The surface this nanobody covers, on a stress-response A/B barrel domain-containing protein from Atheliaceae, runs from a helical face rich in small side chains, across a loop, to strands that carry several charged residues. Every structure and outcome here is computed rather than measured, so each comparison reflects a model's prediction of binding.

Target sequence: MAIVHALIVKGKAEAIANPDLFASKVIAGFATVDIVKSVRAGYSINGAEQHKGYNFTLLLEFEDEAALKTYLEAPELKAKKAEFLDPLVEDIIIIDFKY

Starting nanobody: EVQLVESGGGLVQPGRSLTLSCAASGFTISTAFMGWYRQAPGKQRELVAAIYLEGISYADSVKGRFTISRDNAKNSIYLQMNSLRPEDTALYYCARRDVGTFSKNPYVWGQGTQVTVSS

Co-folded model of the target and the binder:
């Protein structure tokens, strides 16, 4: 059963200023991680009344829960977050689900 | 039929430069996730550089020395390798990766081009 690791992100002002560049950098960074089987990312098309400032979503998919755990513990994740995500993030909501 | 053909490898001395090329056919690279990977003898294949739209990612070991680029008109990607070191010796592969759908094997690989850095 595939696992979705969803990061729902409140982006800083500079992330909002260059949305297509930010999204493509996030995808380019996270898709290099082999245990990650799918990467999708993008900005909200709806307004702040609905998204409450959480205007960017990154979706990562994994083969199973063990793969997700391996990913979450990997030094590679910390490096990818530090390079591509953390500098532009004010807050994150994380939701993991099966499908 | 999707094909990736690498070229430009060779034997060079440390500190020299090489440019690798990868010509793609059967798909358009402008919207694809494309990457350079390398495998040294006895080691696992590792990422070197990747490009997706305007996004670029490098392995830490090559940052500042290697540059990935894309030419949409020639449907090709390139790897400019400067300040080459003996540890850069490897078989270099071009790859396309599926990113938007789940796949257990998301890669299409080229056959590879050998780079050997030796005094």
């Amino acid at each position: 059963m595939a696992i979705v690791h969803a990061l729902i992100v409140k982006g800083k002002a500079e992330a909002i200023a260059n949305p297509d560049l930010f999204a493509s950098k996030v995808i380019a960074g996270f898709a290099t991680v082999d245990i990650v089987k799918s990467v999708r990312a993008g900005y909200s098309i709806n307004g702040a009344e609905q998204h409450k400032g959480y205007n960017f979503t990154l979706l990562l998919e994994f083969e199973d829960e063990a793969a997700l755990k391996t990913y979450l513990e990997a030094p590679e994740l910390k490096a990818k977050k530090a390079e591509f995500l953390d500098p532009l993030v004010e807050d994150i909501i994380i939701i993991d689900f099966k499908y | 039929e999707v094909q990736l053909v690498e070229s430009g490898g060779g034997l060079v001395q440390p500190g020299r430069s090489l440019t690798l090329s990868c010509a793609a056919s059967g798909f358009t690279i402008s919207t694809a996730f494309m990457g350079w990977y390398r495998q040294a003898p006895g080691k696992q294949r590792e990422l070197v550089a990747a490009i997706y739209l305007e996004g670029i990612s490098y392995a830490d070991s090559v940052k500042g020395r290697f540059t990935i680029s894309r030419d949409n008109a020639k449907n090709s990607i390139y790897l400019q390798m400067n300040s080459l070191r003996p540890e850069d010796t490897a078989l270099y592969y071009c790859a396309r990766r599926d990113v938007g759908t789940f796949s257990k094997n998301p890669y299409v690989w080229g056959q590879g081009t050998q780079v050997t850095v030796s005094s």

Numbering is sequential along each chain and follows no antibody scheme. The binder's CDR1 and CDR2 lie mainly along the target helix spanning L21 to T32, while CDR3 reaches the loop at D34 and the strand from K37 to V39. Each variant is built on and compared with the template, the best design so far, which at first is the starting nanobody.

S57K replaces a CDR2 serine that hydrogen bonds to target K80. The mutation is predicted to destabilize the complex severely, and the model cannot place the binder reliably. A likely reason is that a long, positive side chain fits poorly beside the target's own lysine.

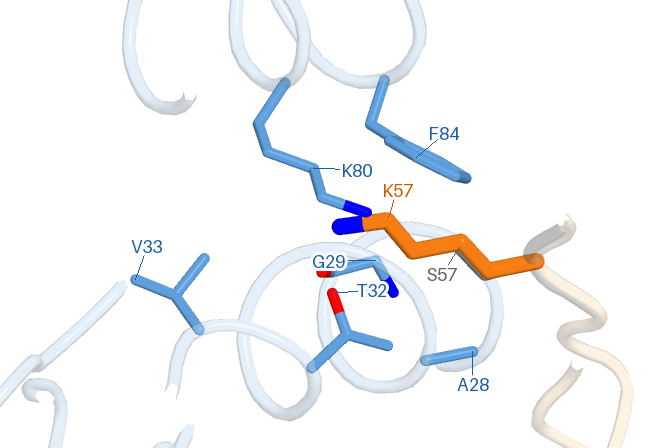
S57K overlaid on the template's pose near target A28, T32, K80 and F84, with the old side chain gray, the new one orange and target residues blue. Only one of the repeated predictions is pictured each time, with dashes for its possible hydrogen bonds; the text follows the consensus of the predictions, so the two can differ.

F33A and E54D come together. In CDR1, F33 rests on target A28, A31 and T32, and in CDR2, E54 lies against target L21. Predicted affinity is far lower, with no dependable pose. Losing a ring that covers three helix residues is a plausible cause, but its effect cannot be separated from that of the shorter acid.

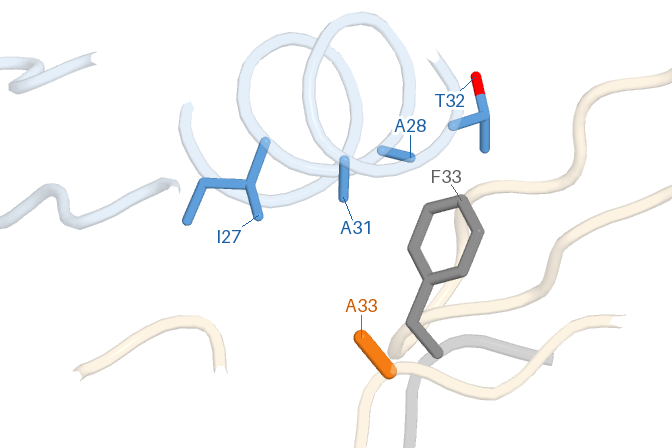
F33A with target I27, A28, A31 and T32.

Y52V puts a small branched side chain in place of the CDR2 tyrosine that covers target S24, I27 and A28. The predicted effect is strongly negative, and the binder's position becomes uncertain. Valine probably cannot span the stretch of helix that the ring does.

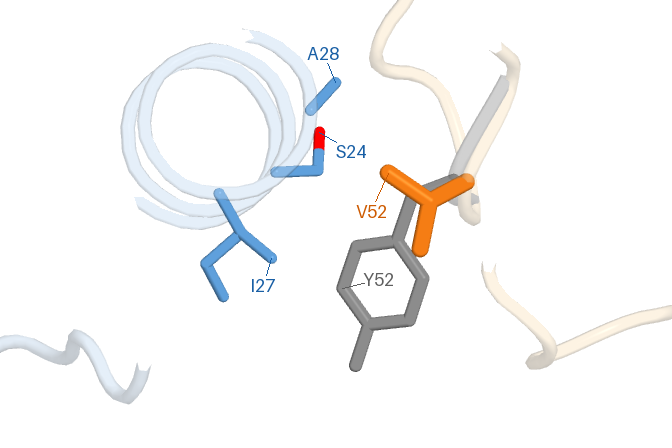
Y52V laid onto the template's pose beside target S24, I27 and A28.

Y107R changes the CDR3 tyrosine that hydrogen bonds to target D34. The modelled interface deteriorates sharply, leaving no trustworthy contacts to inspect. Arginine could in principle pair with aspartate, so the result suggests that the tyrosine's shape matters more than a complementary charge.

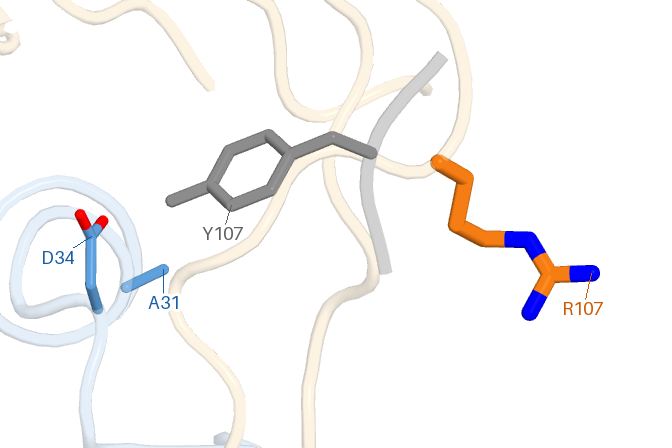
Y107R superimposed on the template's pose with target A31 and D34.

Y52F with S57D removes the hydroxyl from the binder ring over target S24, I27 and A28, and puts an acid in place of the serine bonded to target K80. The pair is predicted to be deleterious. No reliable pose emerges, so there is no evidence of a salt bridge to K80, and either mutation could be responsible.

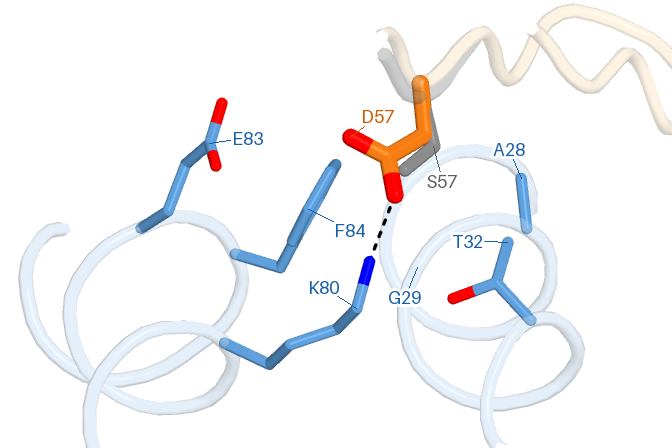
S57D with target A28, T32, K80, E83 and F84.

Another variant combines G55K and S103D. The backbone of G55 in CDR2 hydrogen bonds to target S24, whereas S103 in CDR3 only grazes target K37. Together they are predicted to destabilize the complex greatly, and the model settles on no clear arrangement. Lysine may crowd the helix where glycine lets the loop approach closely, though the aspartate could contribute too.

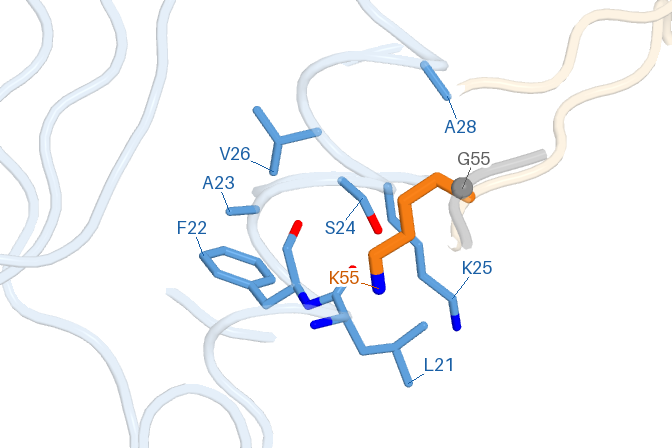
G55K overlaid on the template's pose near target L21, S24, K25 and A28.

S57V exchanges the binder serine bonded to target K80 for a compact nonpolar residue. Predicted affinity is higher, and this variant becomes the template. V57 gives up the hydrogen bond and sits against target A28, T32 and F84. The site appears to reward hydrophobic packing, which would also fit the poorer predictions for the variants with lysine or aspartate here.

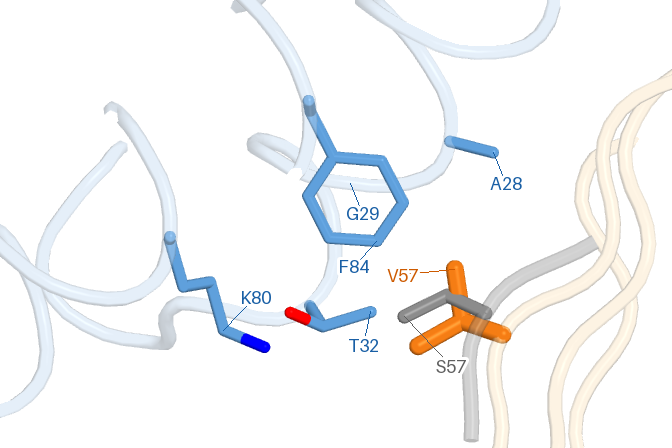
S57V among target A28, G29, T32, K80 and F84.

F102I alters the CDR3 phenylalanine that lies across target A2, K37, E61 and E63. The predicted effect is negative, so F102 stays. Isoleucine retains only the K37 and E61 contacts. The backbone of binder G100 gains a hydrogen bond to target R40, but binder S103 and K104 lose theirs to K37, and binder R97 stops packing against target A31. The broad ring probably helps seat the whole loop.

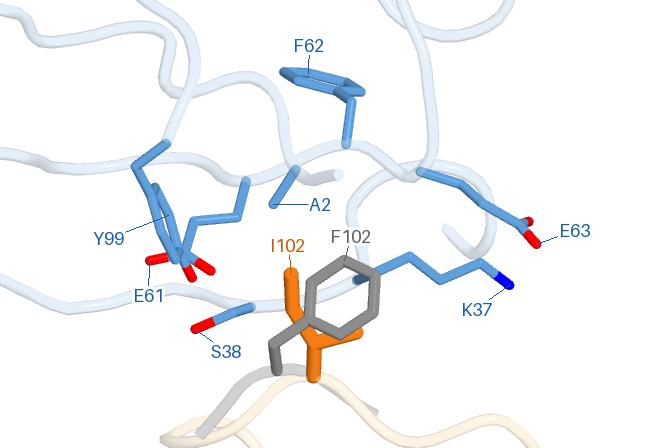
F102I with target A2, K37, E61, F62 and E63.

Y52N introduces a short amide at the CDR2 position whose ring rests on target I27 and A28. It is predicted to be highly deleterious, and no credible pose results. Like valine, asparagine presumably offers too little surface to cover the helix.

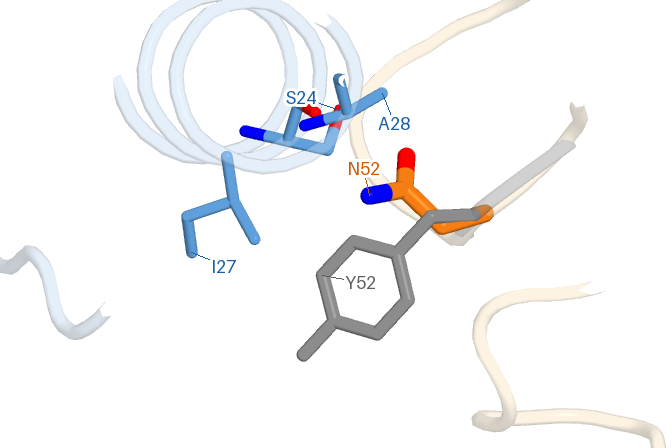
Y52N laid onto the template's pose with target S24, I27 and A28.

K104L replaces a CDR3 lysine that packs against target E63, forms a salt bridge with it, and makes a backbone hydrogen bond to target K37. The mutation is predicted to be neutral and is not carried forward. Leucine keeps only the packing against E63, suggesting that the salt bridge adds little, as is common for ion pairs open to water.

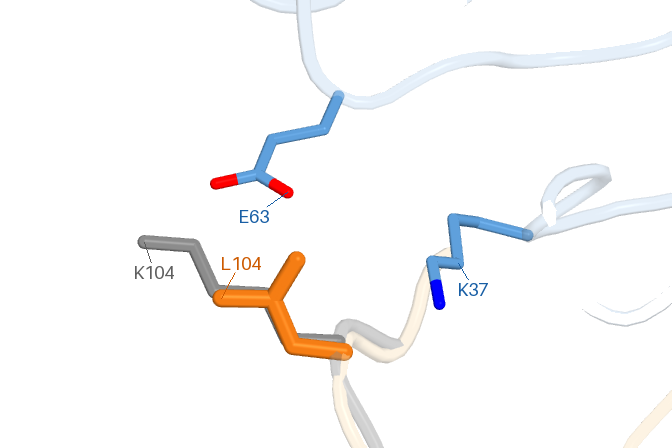
K104L beside target K37 and E63.

E54I and V99F alter two binder loops at once. In the template, E54 only brushes target L21 and S24, while V99 in CDR3 shares a backbone hydrogen bond with target V39. Predicted affinity is much lower, and the binder has no well-defined position. A bulky ring at 99 might force the paired backbones apart, but the isoleucine cannot be ruled out.

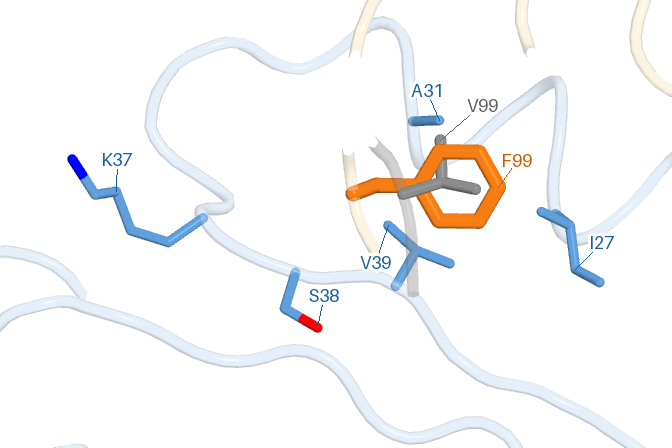
V99F with target I27, A31, K37, S38 and V39.

G100E adds an acidic side chain to a CDR3 glycine in marginal contact with target S38, V39 and R40. Predicted affinity is essentially unchanged, so the template stands. E100 leans on R40, and binder V99 gains packing against target A31 and V39, while binder L53 and G55 lose their contacts with target S24. The gains in one loop may simply offset the losses in the other.

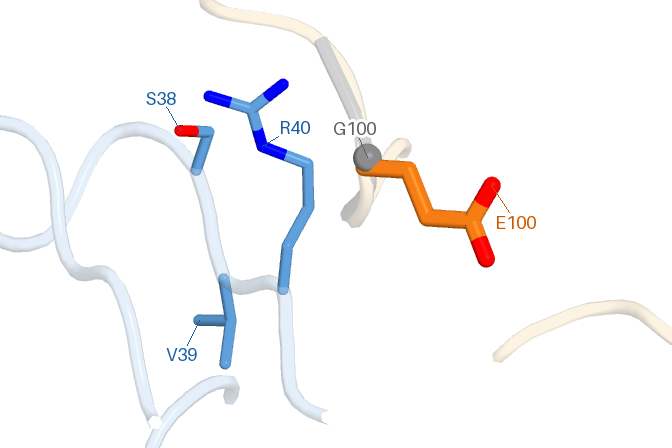
G100E next to target S38, V39 and R40.

E54L is paired with R97K. Binder E54 sits at the fringe of target L21 and S24, while R97 in CDR3 hydrogen bonds to the backbone of target A31, V33 and V36 and rests against A31. The modelled interface improves, and both mutations join S57V in the template. L54 packs against target D20 and L21 and makes a backbone hydrogen bond to S24, which binder L53 and G55 no longer engage as before. K97 keeps the A31 hydrogen bond and forms a salt bridge with target D34. Binder V99 also gains packing against A31, while F102 loses its contact with target A2. Better nonpolar coverage of the helix may explain the gain, although neither mutation is tested alone.

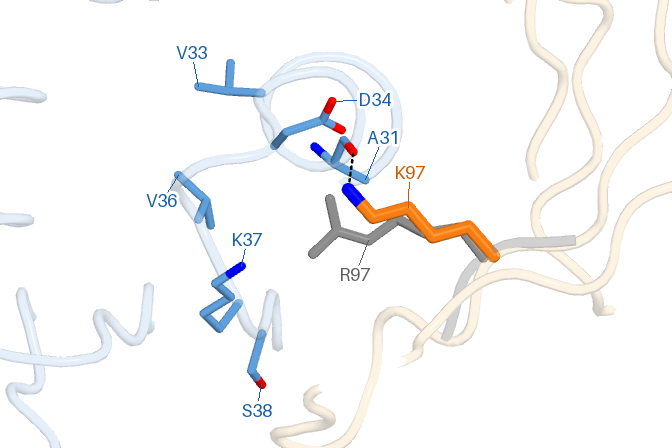
R97K with target A31, V33, D34 and V36.

Y52T places threonine where the binder's tyrosine covers target I27 and A28. This is predicted to destabilize the complex markedly, and the pose is again unreliable. Three smaller residues of differing polarity fare similarly, which points to a need for the ring's size and flat face.

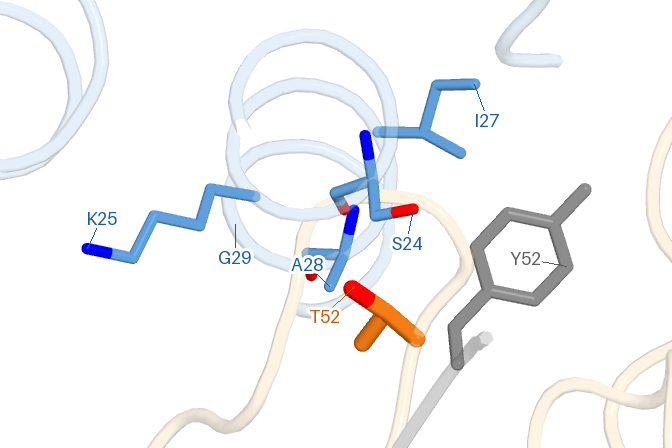
Y52T superimposed on the template's pose near target S24, K25, I27 and A28.

V99I adds one carbon to the CDR3 valine that touches target A31 and pairs with the backbone of target V39. The mutation is predicted to be beneficial and enters the template. I99 has the same partners as valine, so its own contacts do not explain the gain. Nearby, binder K97 trades its salt bridge with target D34 for hydrogen bonds to the V33 and V36 backbone, and binder F102 regains target A2. A little extra bulk may settle the loop, where phenylalanine may be too much.

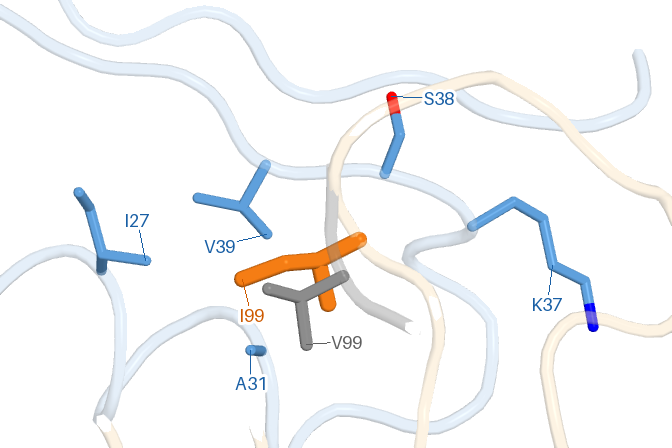
V99I with target I27, A31, K37, S38 and V39.

K97F substitutes an aromatic ring for the binder lysine that bonds to the backbone of target A31, V33 and V36. The predicted effect is large and negative, with no convincing pose. Phenylalanine's side chain cannot donate hydrogen bonds, as both lysine and arginine do, and that probably accounts for the loss.

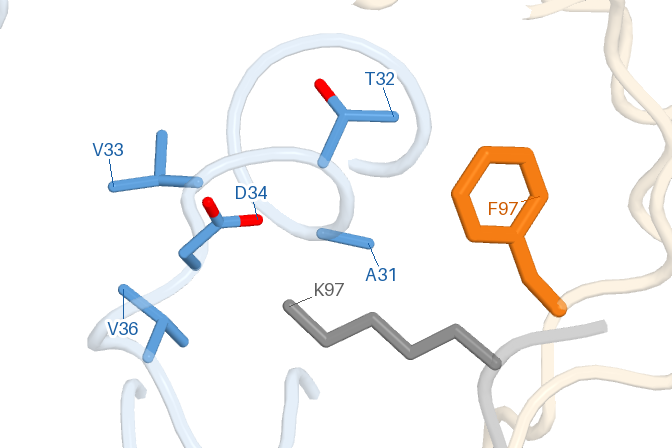
K97F beside target A31, T32, V33, D34 and V36.

The best design overall carries E54L, S57V, R97K and V99I. Its predicted affinity is far higher than that of the starting nanobody, and its interface is modelled with confidence.

Final sequence: EVQLVESGGGLVQPGRSLTLSCAASGFTISTAFMGWYRQAPGKQRELVAAIYLLGIVYADSVKGRFTISRDNAKNSIYLQMNSLRPEDTALYYCARKDIGTFSKNPYVWGQGTQVTVSS

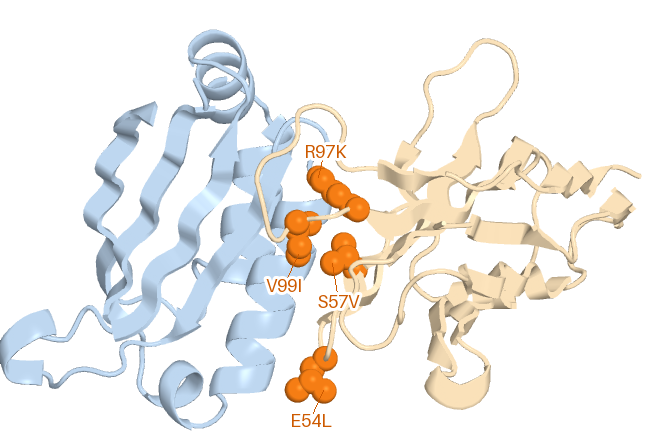
The whole final complex, with the target pale blue, the binder pale orange and the side chains that differ from the start as orange spheres.

Against this target's helical face, the predictions favor nonpolar coverage: a tyrosine ring at binder position 52 over target I27 and A28, and a compact hydrophobic residue at 57 against A28 and T32. Binder F33 and L54 extend that coverage, though the evidence for each comes from paired mutations. In CDR3 they favor a positive hydrogen bond donor at 97 facing the target backbone, isoleucine at 99 where the two backbones pair, phenylalanine at 102 across target K37 and E61, and tyrosine at 107 beside target D34. Binder positions 100 and 104 tolerate the substitutions tried. The changes to avoid are small residues at 52, lysine and perhaps any charge at 57, a nonpolar ring at 97, and loss of the aromatic side chain at 102 or 107. Less certainly, the predictions also argue against a long side chain at 55 or a bulky ring at 99.